The target is a GIY-YIG nuclease family protein from Chromatiales.

Target sequence: MAYYIFSITSDKKLTFLDEIVNYREARTATRSLRTDQPADTSDVIKMTFAKSQKEAEKLLTMEREPRPIGEEF

Starting nanobody, numbered sequentially rather than by an antibody scheme: QVQLQESGGGLVQPGGSLRLSCAASGRPLSSYNASWFRQAPGKEREFVAVARRSGGRTFYADSVQGRFTVSRDDAKNTVYLQMNSLKPEDTAVYYCAITNPFRDVRSPDYWGQGTQVTVSA

The two are predicted to dock like this:
């Protein structure tokens, strides 16, 4: 199990960025990436806890549901 | 404009070691994920290792895990690949590459010229 960090475009293209086991390190890495994003980007950086990169991708694509789910911190 | 210059390739016996260096110029390496790829004759170029920027996680292809170590020295604008326990199947041209941290490391923005590594008895 690890935290998987992705960049997600407005048309839902996923780009794998990192895999980090420790929550605090994953949160720090995610926030650093968000801070460094270009100001005009519509891309969203998200992290998700999963057992594999493929499961993380599946979970992130499922987040098209009408109601928010706890997906990031 | 960025230039990447690899060095340290050569001929080595099986079980031996080599250390590759990649000097970057034109832009600070600290802004990029730095990676190594290799291409054996007649094969597709394949990912070897990445040293992500700013304390990011290193990652290795399964075929080199435990034998190769990637590192970076941002003050010297240089990335390294320490290759231990070399095997004939490690014979390839090794390429240094850098990637914007928001892009997949498999799609580098800039490539080096390559350095030949030959592992032969």
């Amino acid at each position: 199990m690890a935290y998987y960090i992705f960049s997600i475009t407005s048309d839902k293209k996923l780009t794998f960025l990192d895999e980090i086991v420790n929550y605090r390190e994953a949160r720090t890495a995610t926030r650093s990436l968000r801070t460094d994003q270009p100001a005009d980007t519509s891309d969203v950086i998200k992290m998700t806890f999963a057992k594999s990169q493929k499961e993380a991708e599946k979970l992130l694509t499922m987040e098209r549901e009408p109601r928010p789910i706890g997906e990031e911190f | 404009q960025v230039q990447l210059q690899e060095s340290g390739g050569g001929l080595v016996q099986p079980g031996g070691s080599l250390r590759l260096s990649c000097a970057a110029s034109g832009r600070p390496l600290s802004s990029y994920n730095a990676s190594w790829f290799r291409q054996a004759p007649g094969k597709e170029r394949e990912f070897v290792a990445v040293a992500r920027r700013s304390g990011g996680r290193t990652f290795y292809a399964d075929s080199v895990q435990g034998r190769f170590t990637v590192s970076r020295d941002d003050a010297k604008n240089t990335v390294y690949l320490q290759m231990n326990s070399l095997k004939p199947e490690d014979t390839a041209v090794y390429y240094c590459a850098i990637t914007n941290p928001f892009r997949d490391v498999r799609s580098p923005d800039y490539w080096g010229q390559g350095t030949q590594v030959t592992v032969s008895a």

All structures, and all judgments of whether a mutation strengthens, weakens or preserves binding, are computed rather than measured.

The first trial changes Gly55 to Leu in the nanobody's CDR2, and the mutation is predicted to stabilize the complex. Neither residue makes a lasting contact with the target, so direct contacts do not explain the gain. Leucine allows fewer backbone conformations than glycine and may steady the loop. The Leu55 variant becomes the template, the best design so far, on which further mutations are made.

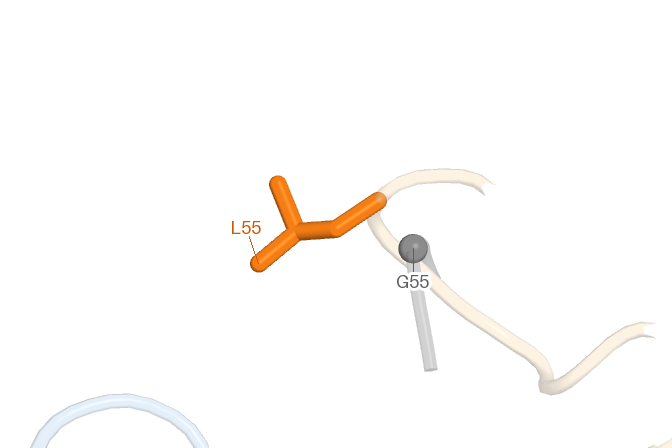
Gly55 to Leu, with the old residue gray and the new one orange; target residues, blue in close-ups, are too distant to appear here. Throughout, dashed lines are the polar contacts of just the one model drawn; the text goes by what most predictions agree on, which may be fewer bonds.

The second trial combines Arg57 to Gln in CDR2 with Asp104 to Asn in CDR3, and the pair underperforms in silico. In the template, Arg57 forms a salt bridge with target Asp18 and rests against target Ile20, while Asp104 only grazes target Thr15 and Phe16. Both mutations replace a charge with a neutral amide, and the variant cannot be placed reliably on the target. Either could be responsible, and neither is kept.

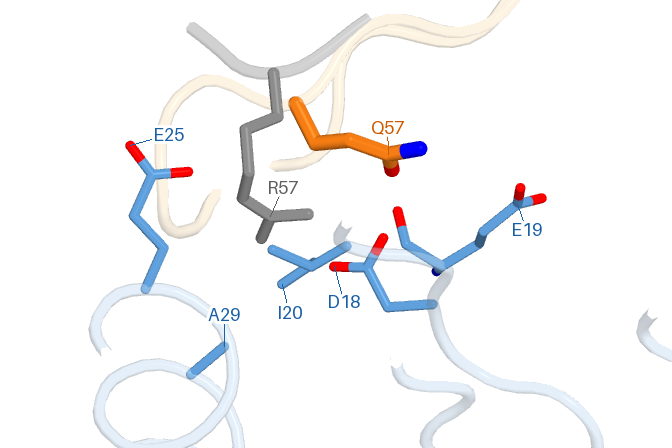
Arg57 to Gln, overlaid on the template's pose near target Asp18, Glu19 and Ile20.

Next, Arg57 to Lys is tried alone, and predicted affinity is far lower. Lysine keeps the positive charge that suits target Asp18, yet no dependable binding mode emerges. Charge alone therefore seems insufficient. Arginine reaches farther and ends in a flat guanidinium group that can donate hydrogen bonds in several directions, which may matter beside this target strand. Arg57 stays.

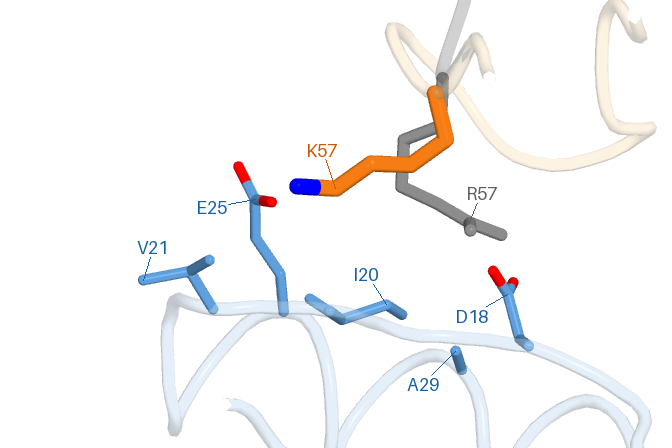
Arg57 to Lys, overlaid on the template's pose near target Asp18, Ile20 and Glu25.

Changing Arg57 to Val is computed to be strongly unfavorable. A hydrophobic side chain could in principle suit target Ile20, but valine is short and cannot replace the salt bridge to target Asp18. The modelled complex is uncertain, so the loss of reach and charge is only a likely explanation. The template is unchanged.

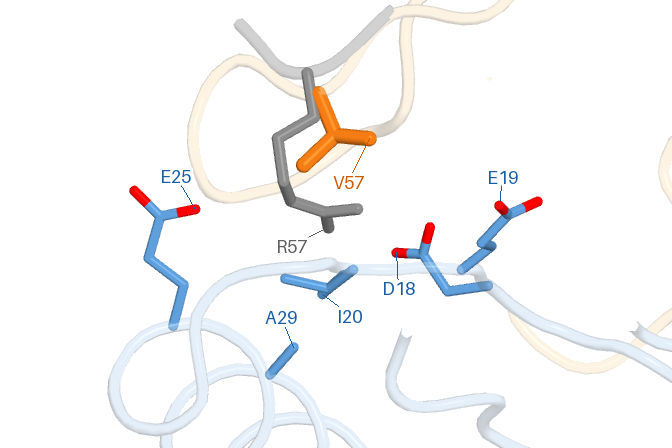
Arg57 to Val, overlaid on the template's pose beside target Asp18, Glu19 and Ile20.

In CDR3, Asp104 to Ser is far inferior by the score. The aspartate only brushes target Thr15 and Phe16, and the serine variant has no well-defined position on the target. Such light contact does not account for so large a loss. The carboxylate might help hold CDR3 in shape, and Asp104 is retained.

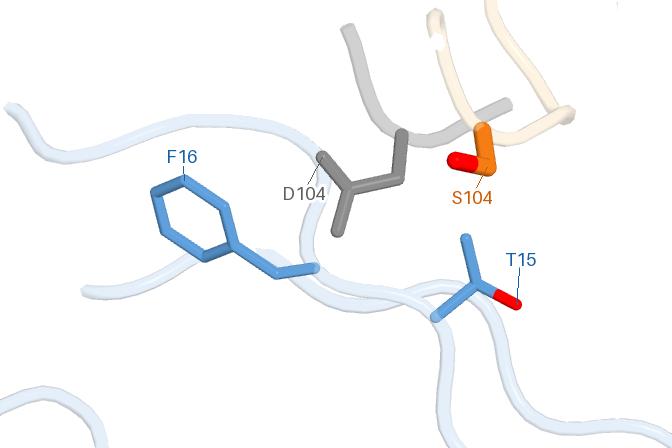
Asp104 to Ser, with target Thr15 and Phe16.

The sixth trial changes Ser54 to Thr in CDR2, and predicted affinity is much higher. Serine has no persistent partner, whereas threonine, which keeps the hydroxyl and adds a methyl group, sits against Ala29 on a target helix. Other binder residues gain contacts too: Arg57 now presses against target Asp18 and hydrogen bonds to the backbone of target Glu19, and Asp104 settles against target Phe16. A small nonpolar addition appears to improve the seating of both loops. Thr54 joins Leu55 in the template.

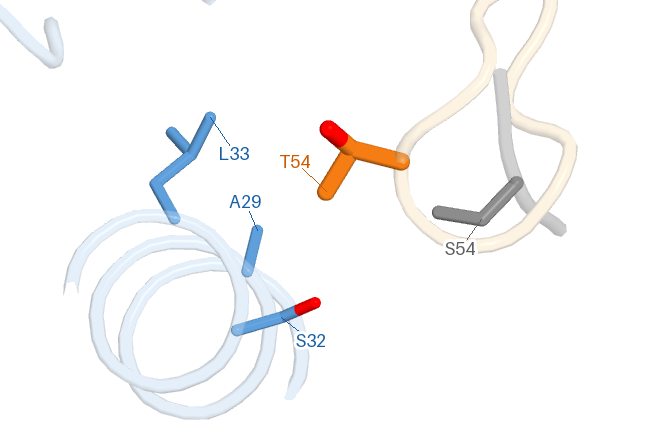
Ser54 to Thr, with target Ala29, Ser32 and Leu33.

On this template, Arg57 to Met is predicted to destabilize the complex. Methionine is long but uncharged, and it gives up arginine's contacts with target Asp18, Glu19 and Ile20 to lie against target Glu25. The nanobody shifts as well. Its Arg52 trades a hydrogen bond to the backbone of target Leu17 for one to the backbone of target Glu19, and also meets target Ile20. Binder Arg53 gains a hydrogen bond to target Ser32, while binder Leu55 loses the contact it has by now acquired with target Ala29. The new interactions apparently do not repay the lost ones, and the mutation is dropped.

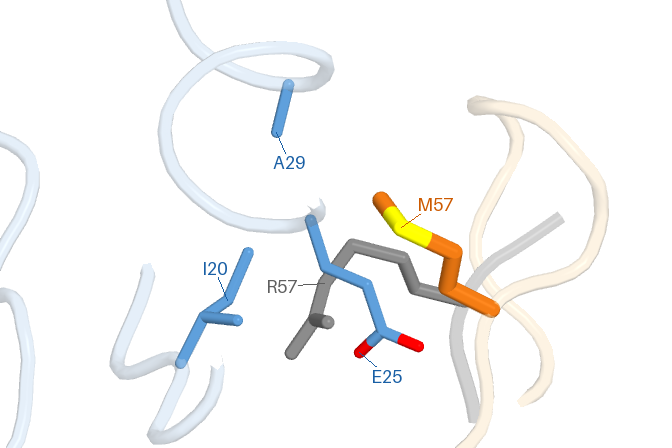
Arg57 to Met, with the template overlaid on the variant's pose near target Ile20, Glu25 and Ala29.

The next mutation, Asp104 to His, underperforms by a wide margin in silico. Asp104 now lies against target Phe16, and although an imidazole ring can pair with an aromatic neighbor, this variant yields no trustworthy bound structure. Added bulk or lost charge could be the cause. The template keeps its aspartate.

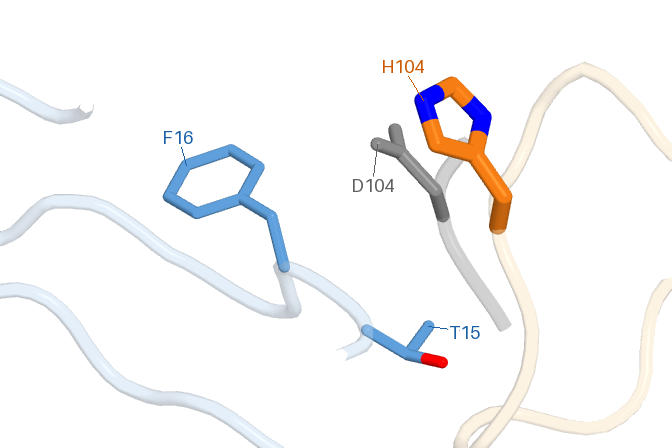
Asp104 to His, beside target Thr15 and Phe16.

The ninth trial pairs Arg52 to Tyr with Leu55 to Trp, and the combination is computed to be highly unfavorable. In the template, Arg52 lies along target Asp18, forms a salt bridge with it and hydrogen bonds to the backbone of target Leu17. Leu55 covers Thr28 and Ala29 on the target helix. With both aromatics present, the binder's placement becomes uncertain. Tyrosine removes a charge and tryptophan may crowd the helix, but this trial cannot separate the two effects. Both are discarded.

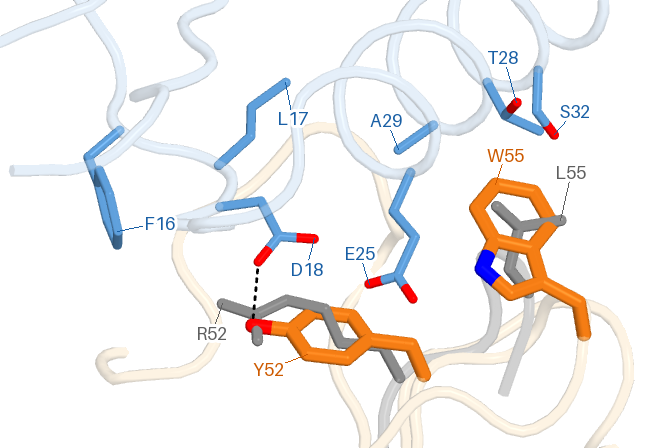
Arg52 to Tyr and Leu55 to Trp, with target Leu17, Asp18, Thr28 and Ala29.

With Asp104 to Met, predicted affinity is far lower. A flexible nonpolar side chain is chemically a reasonable partner for target Phe16, yet no reliable complex is modelled. This suggests that the aspartate supplies something beyond contact with the ring, and it stays in place.

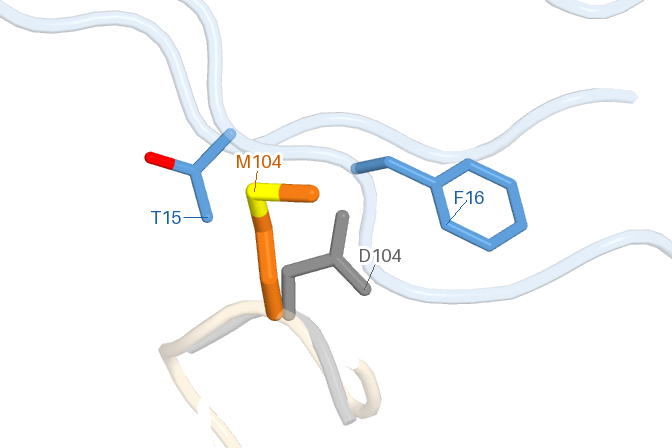
Asp104 to Met, overlaid on the template's pose by target Thr15 and Phe16.

Making Phe102 to Trp together with Asp104 to Pro is predicted to destabilize the complex severely. Binder Phe102 nestles among target Leu33, Asp36, Gln37 and Ile45, a partly hydrophobic site where helix, loop and strand meet. Tryptophan may be too large for it, and proline may distort CDR3 where it touches target Phe16. The variant's structure is too uncertain to confirm either idea, and neither mutation is carried forward.

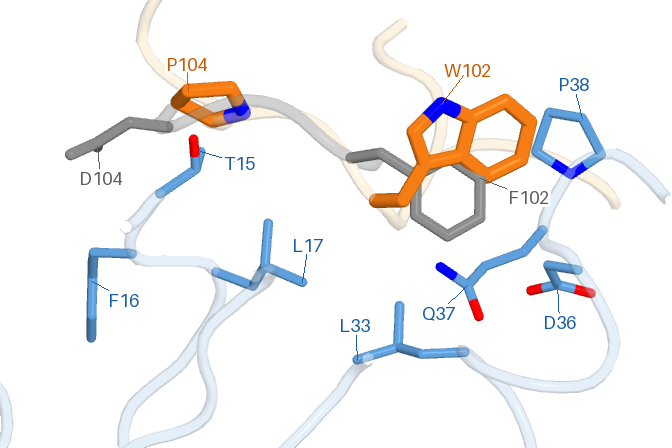
Phe102 to Trp and Asp104 to Pro, with target Phe16, Leu33, Asp36 and Gln37.

The twelfth trial combines Arg52 to Lys with Arg57 to Tyr and is markedly inferior by the score. Both template arginines form salt bridges with target Asp18, and each hydrogen bonds to the target backbone, at Leu17 and Glu19 respectively. The variant finds no convincing way to sit on the target, plausibly because a shorter cation and a neutral ring cannot reproduce this arrangement. Both arginines remain.

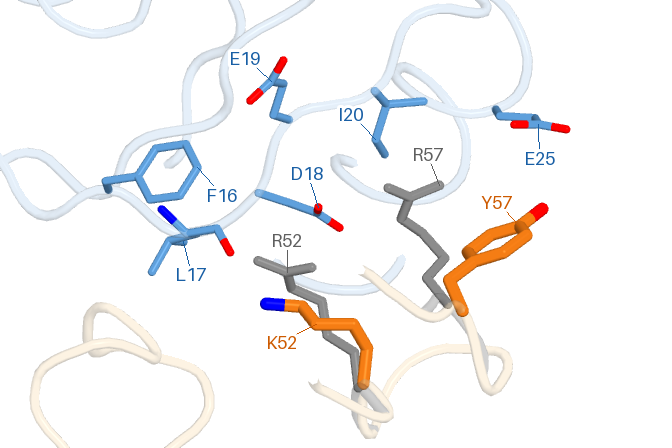
Arg52 to Lys and Arg57 to Tyr, overlaid on the template's pose along target Leu17, Asp18, Glu19 and Ile20.

Next come Arg53 to Phe and Pro101 to Ala, which together greatly underperform the template in silico. Binder Arg53 forms a salt bridge with target Asp36, while binder Pro101 only skims target Leu17 and Leu33. The variant's binding mode is unresolved. Losing the salt bridge is a plausible cost, but alanine could also loosen CDR3, so the blame cannot be assigned. The pair is set aside.

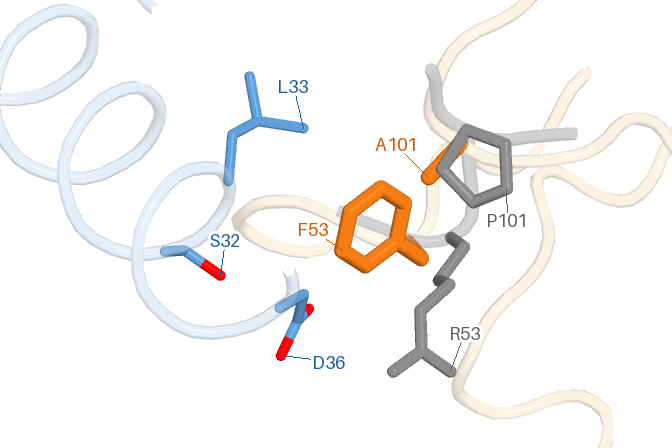
Arg53 to Phe and Pro101 to Ala, with target Ser32, Leu33 and Asp36.

The fourteenth trial pairs Pro101 to Ile with Arg103 to Gln, and it is computed to be favorable. Where proline makes only glancing contacts, isoleucine leans on target Asp36, presumably against its nonpolar portion. Gln103, like the arginine before it, stays at the fringe of target Thr15, Phe16 and Leu17. The added packing is the visible difference, but removing a positive charge or freeing the backbone from proline could also contribute. Both mutations enter the template.

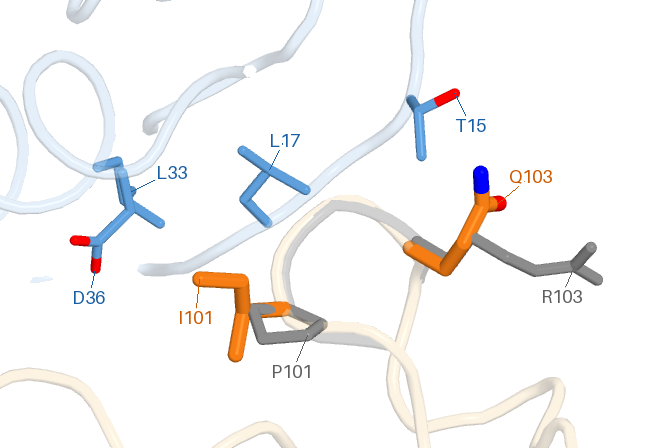
Pro101 to Ile and Arg103 to Gln, with target Thr15, Leu17, Leu33 and Asp36.

Arg52 to Tyr is then combined with the reversion Gln103 to Arg, and predicted affinity is lower. Tyrosine still lies against target Asp18 and hydrogen bonds to it, but the salt bridge and the bond to the backbone of target Leu17 are gone. Binder position 103 remains peripheral with either side chain. The contacts point toward position 52, although a double mutant cannot establish that. The template stands.

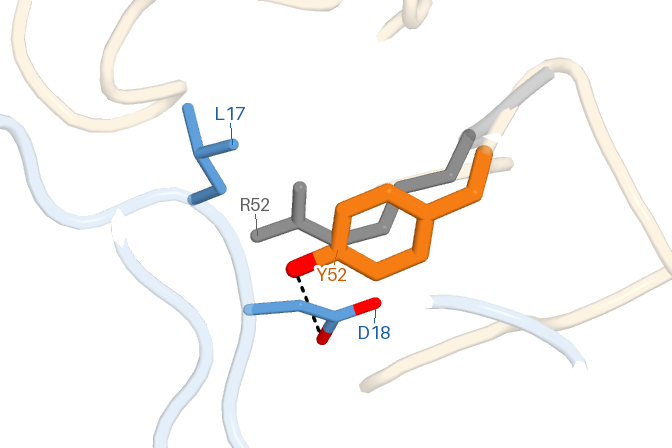
Arg52 to Tyr, with target Leu17 and Asp18.

Changing Ile101 to Phe is predicted to destabilize the complex greatly. Isoleucine fits against target Asp36, whereas the phenylalanine variant cannot be positioned with any certainty. Both side chains are hydrophobic, so size and shape are the likelier issue: a broad, rigid ring may not fit beside the helix. Ile101 is kept.

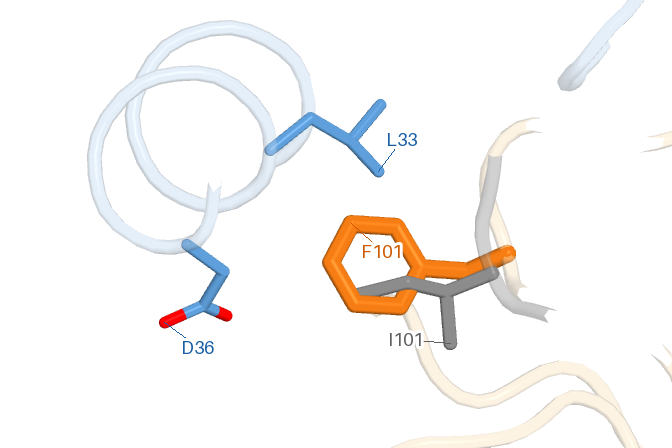
Ile101 to Phe, with target Leu33 and Asp36.

The reversion Thr54 to Ser is inferior by the score. Removing the methyl group removes the steady contact with target Ala29. This mirrors the sixth trial and supports the inference that this small patch of packing is useful, even with an altered CDR3. Thr54 stays.

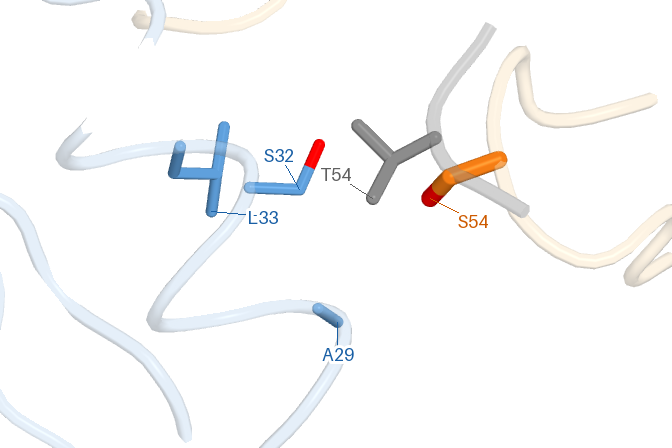
Thr54 to Ser, beside target Ala29, Ser32 and Leu33.

Asp104 to Leu is computed to be very unfavorable. Leucine branches at the same point as aspartate but is nonpolar, and with it no credible complex replaces the one in which Asp104 meets target Phe16. A similar outline seems not to substitute for the carboxylate, and the mutation is rejected.

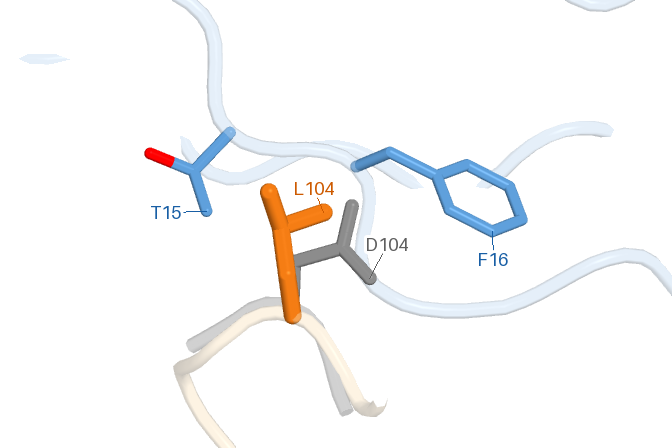
Asp104 to Leu, next to target Thr15 and Phe16.

Arg52 to Tyr is now made on its own, and it underperforms in silico. Tyrosine again touches target Asp18 and hydrogen bonds to it, while giving up the salt bridge and the bond to the backbone of target Leu17. Because binder Gln103 is unchanged, the mutation at position 52 is enough to cause a loss. A neutral hydrogen bond appears to be a poor exchange for arginine's combined interactions, and Arg52 is retained.

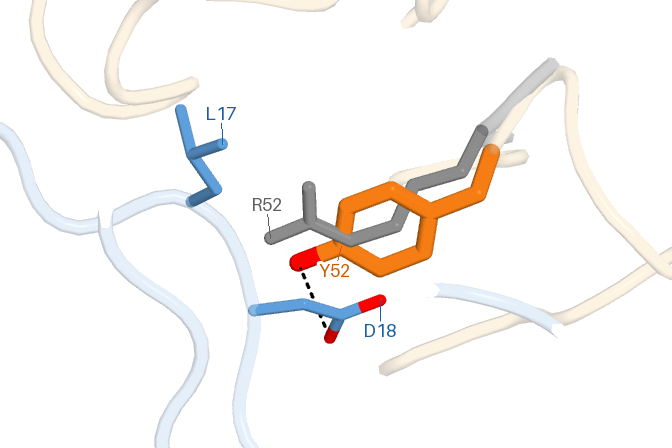
Arg52 to Tyr as a single mutation, with target Leu17 and Asp18.

The best design overall is the template from the fourteenth trial, carrying Ser54 to Thr, Gly55 to Leu, Pro101 to Ile and Arg103 to Gln. Its predicted affinity is far higher than that of the starting nanobody, and its interface is modelled with confidence.

Final sequence: QVQLQESGGGLVQPGGSLRLSCAASGRPLSSYNASWFRQAPGKEREFVAVARRTLGRTFYADSVQGRFTVSRDDAKNTVYLQMNSLKPEDTAVYYCAITNIFQDVRSPDYWGQGTQVTVSA

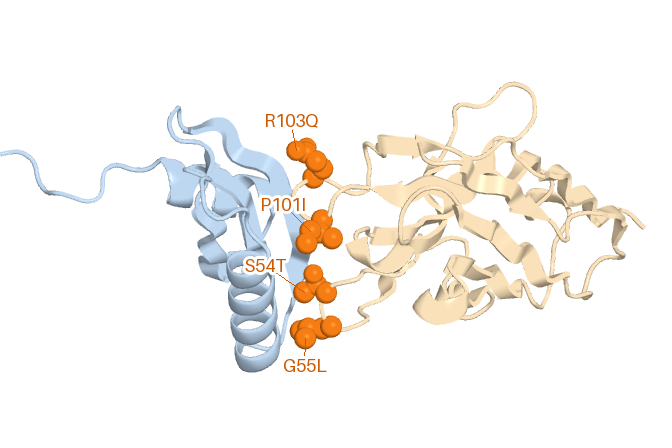
The whole final complex, with the target pale blue, the binder pale orange and the side chains that differ from the start as orange spheres.

Against this target, the predictions favor a binder that meets acidic residues with arginines and the helix with modestly sized nonpolar groups. Binder Arg52 and Arg57 share target Asp18 and hydrogen bond to the strand backbone on either side of it. Every replacement tried at these positions lowers predicted affinity, even lysine at 57. Binder Arg53 adds a salt bridge to target Asp36, although its importance is never tested alone.

Along the target helix, the predictions favor binder Thr54 against target Ala29, binder Leu55 over target Thr28 and Ala29, and binder Ile101 against target Asp36. The gain with Ile101 is seen only together with binder Gln103. Binder Phe102 fills the site formed by target Leu33, Asp36, Gln37 and Ile45. Beside target Phe16, binder position 104 strongly prefers aspartate over serine, histidine, methionine or leucine, for reasons the contacts leave unexplained.

The changes to avoid, by these predictions, are removing the CDR2 arginines, replacing Asp104 and introducing new aromatic rings at the interface. Every variant with a new ring fares worse, though several carry a second mutation that may share the blame. The favored designs leave the salt bridges to the target in place and add small or aliphatic packing groups around them.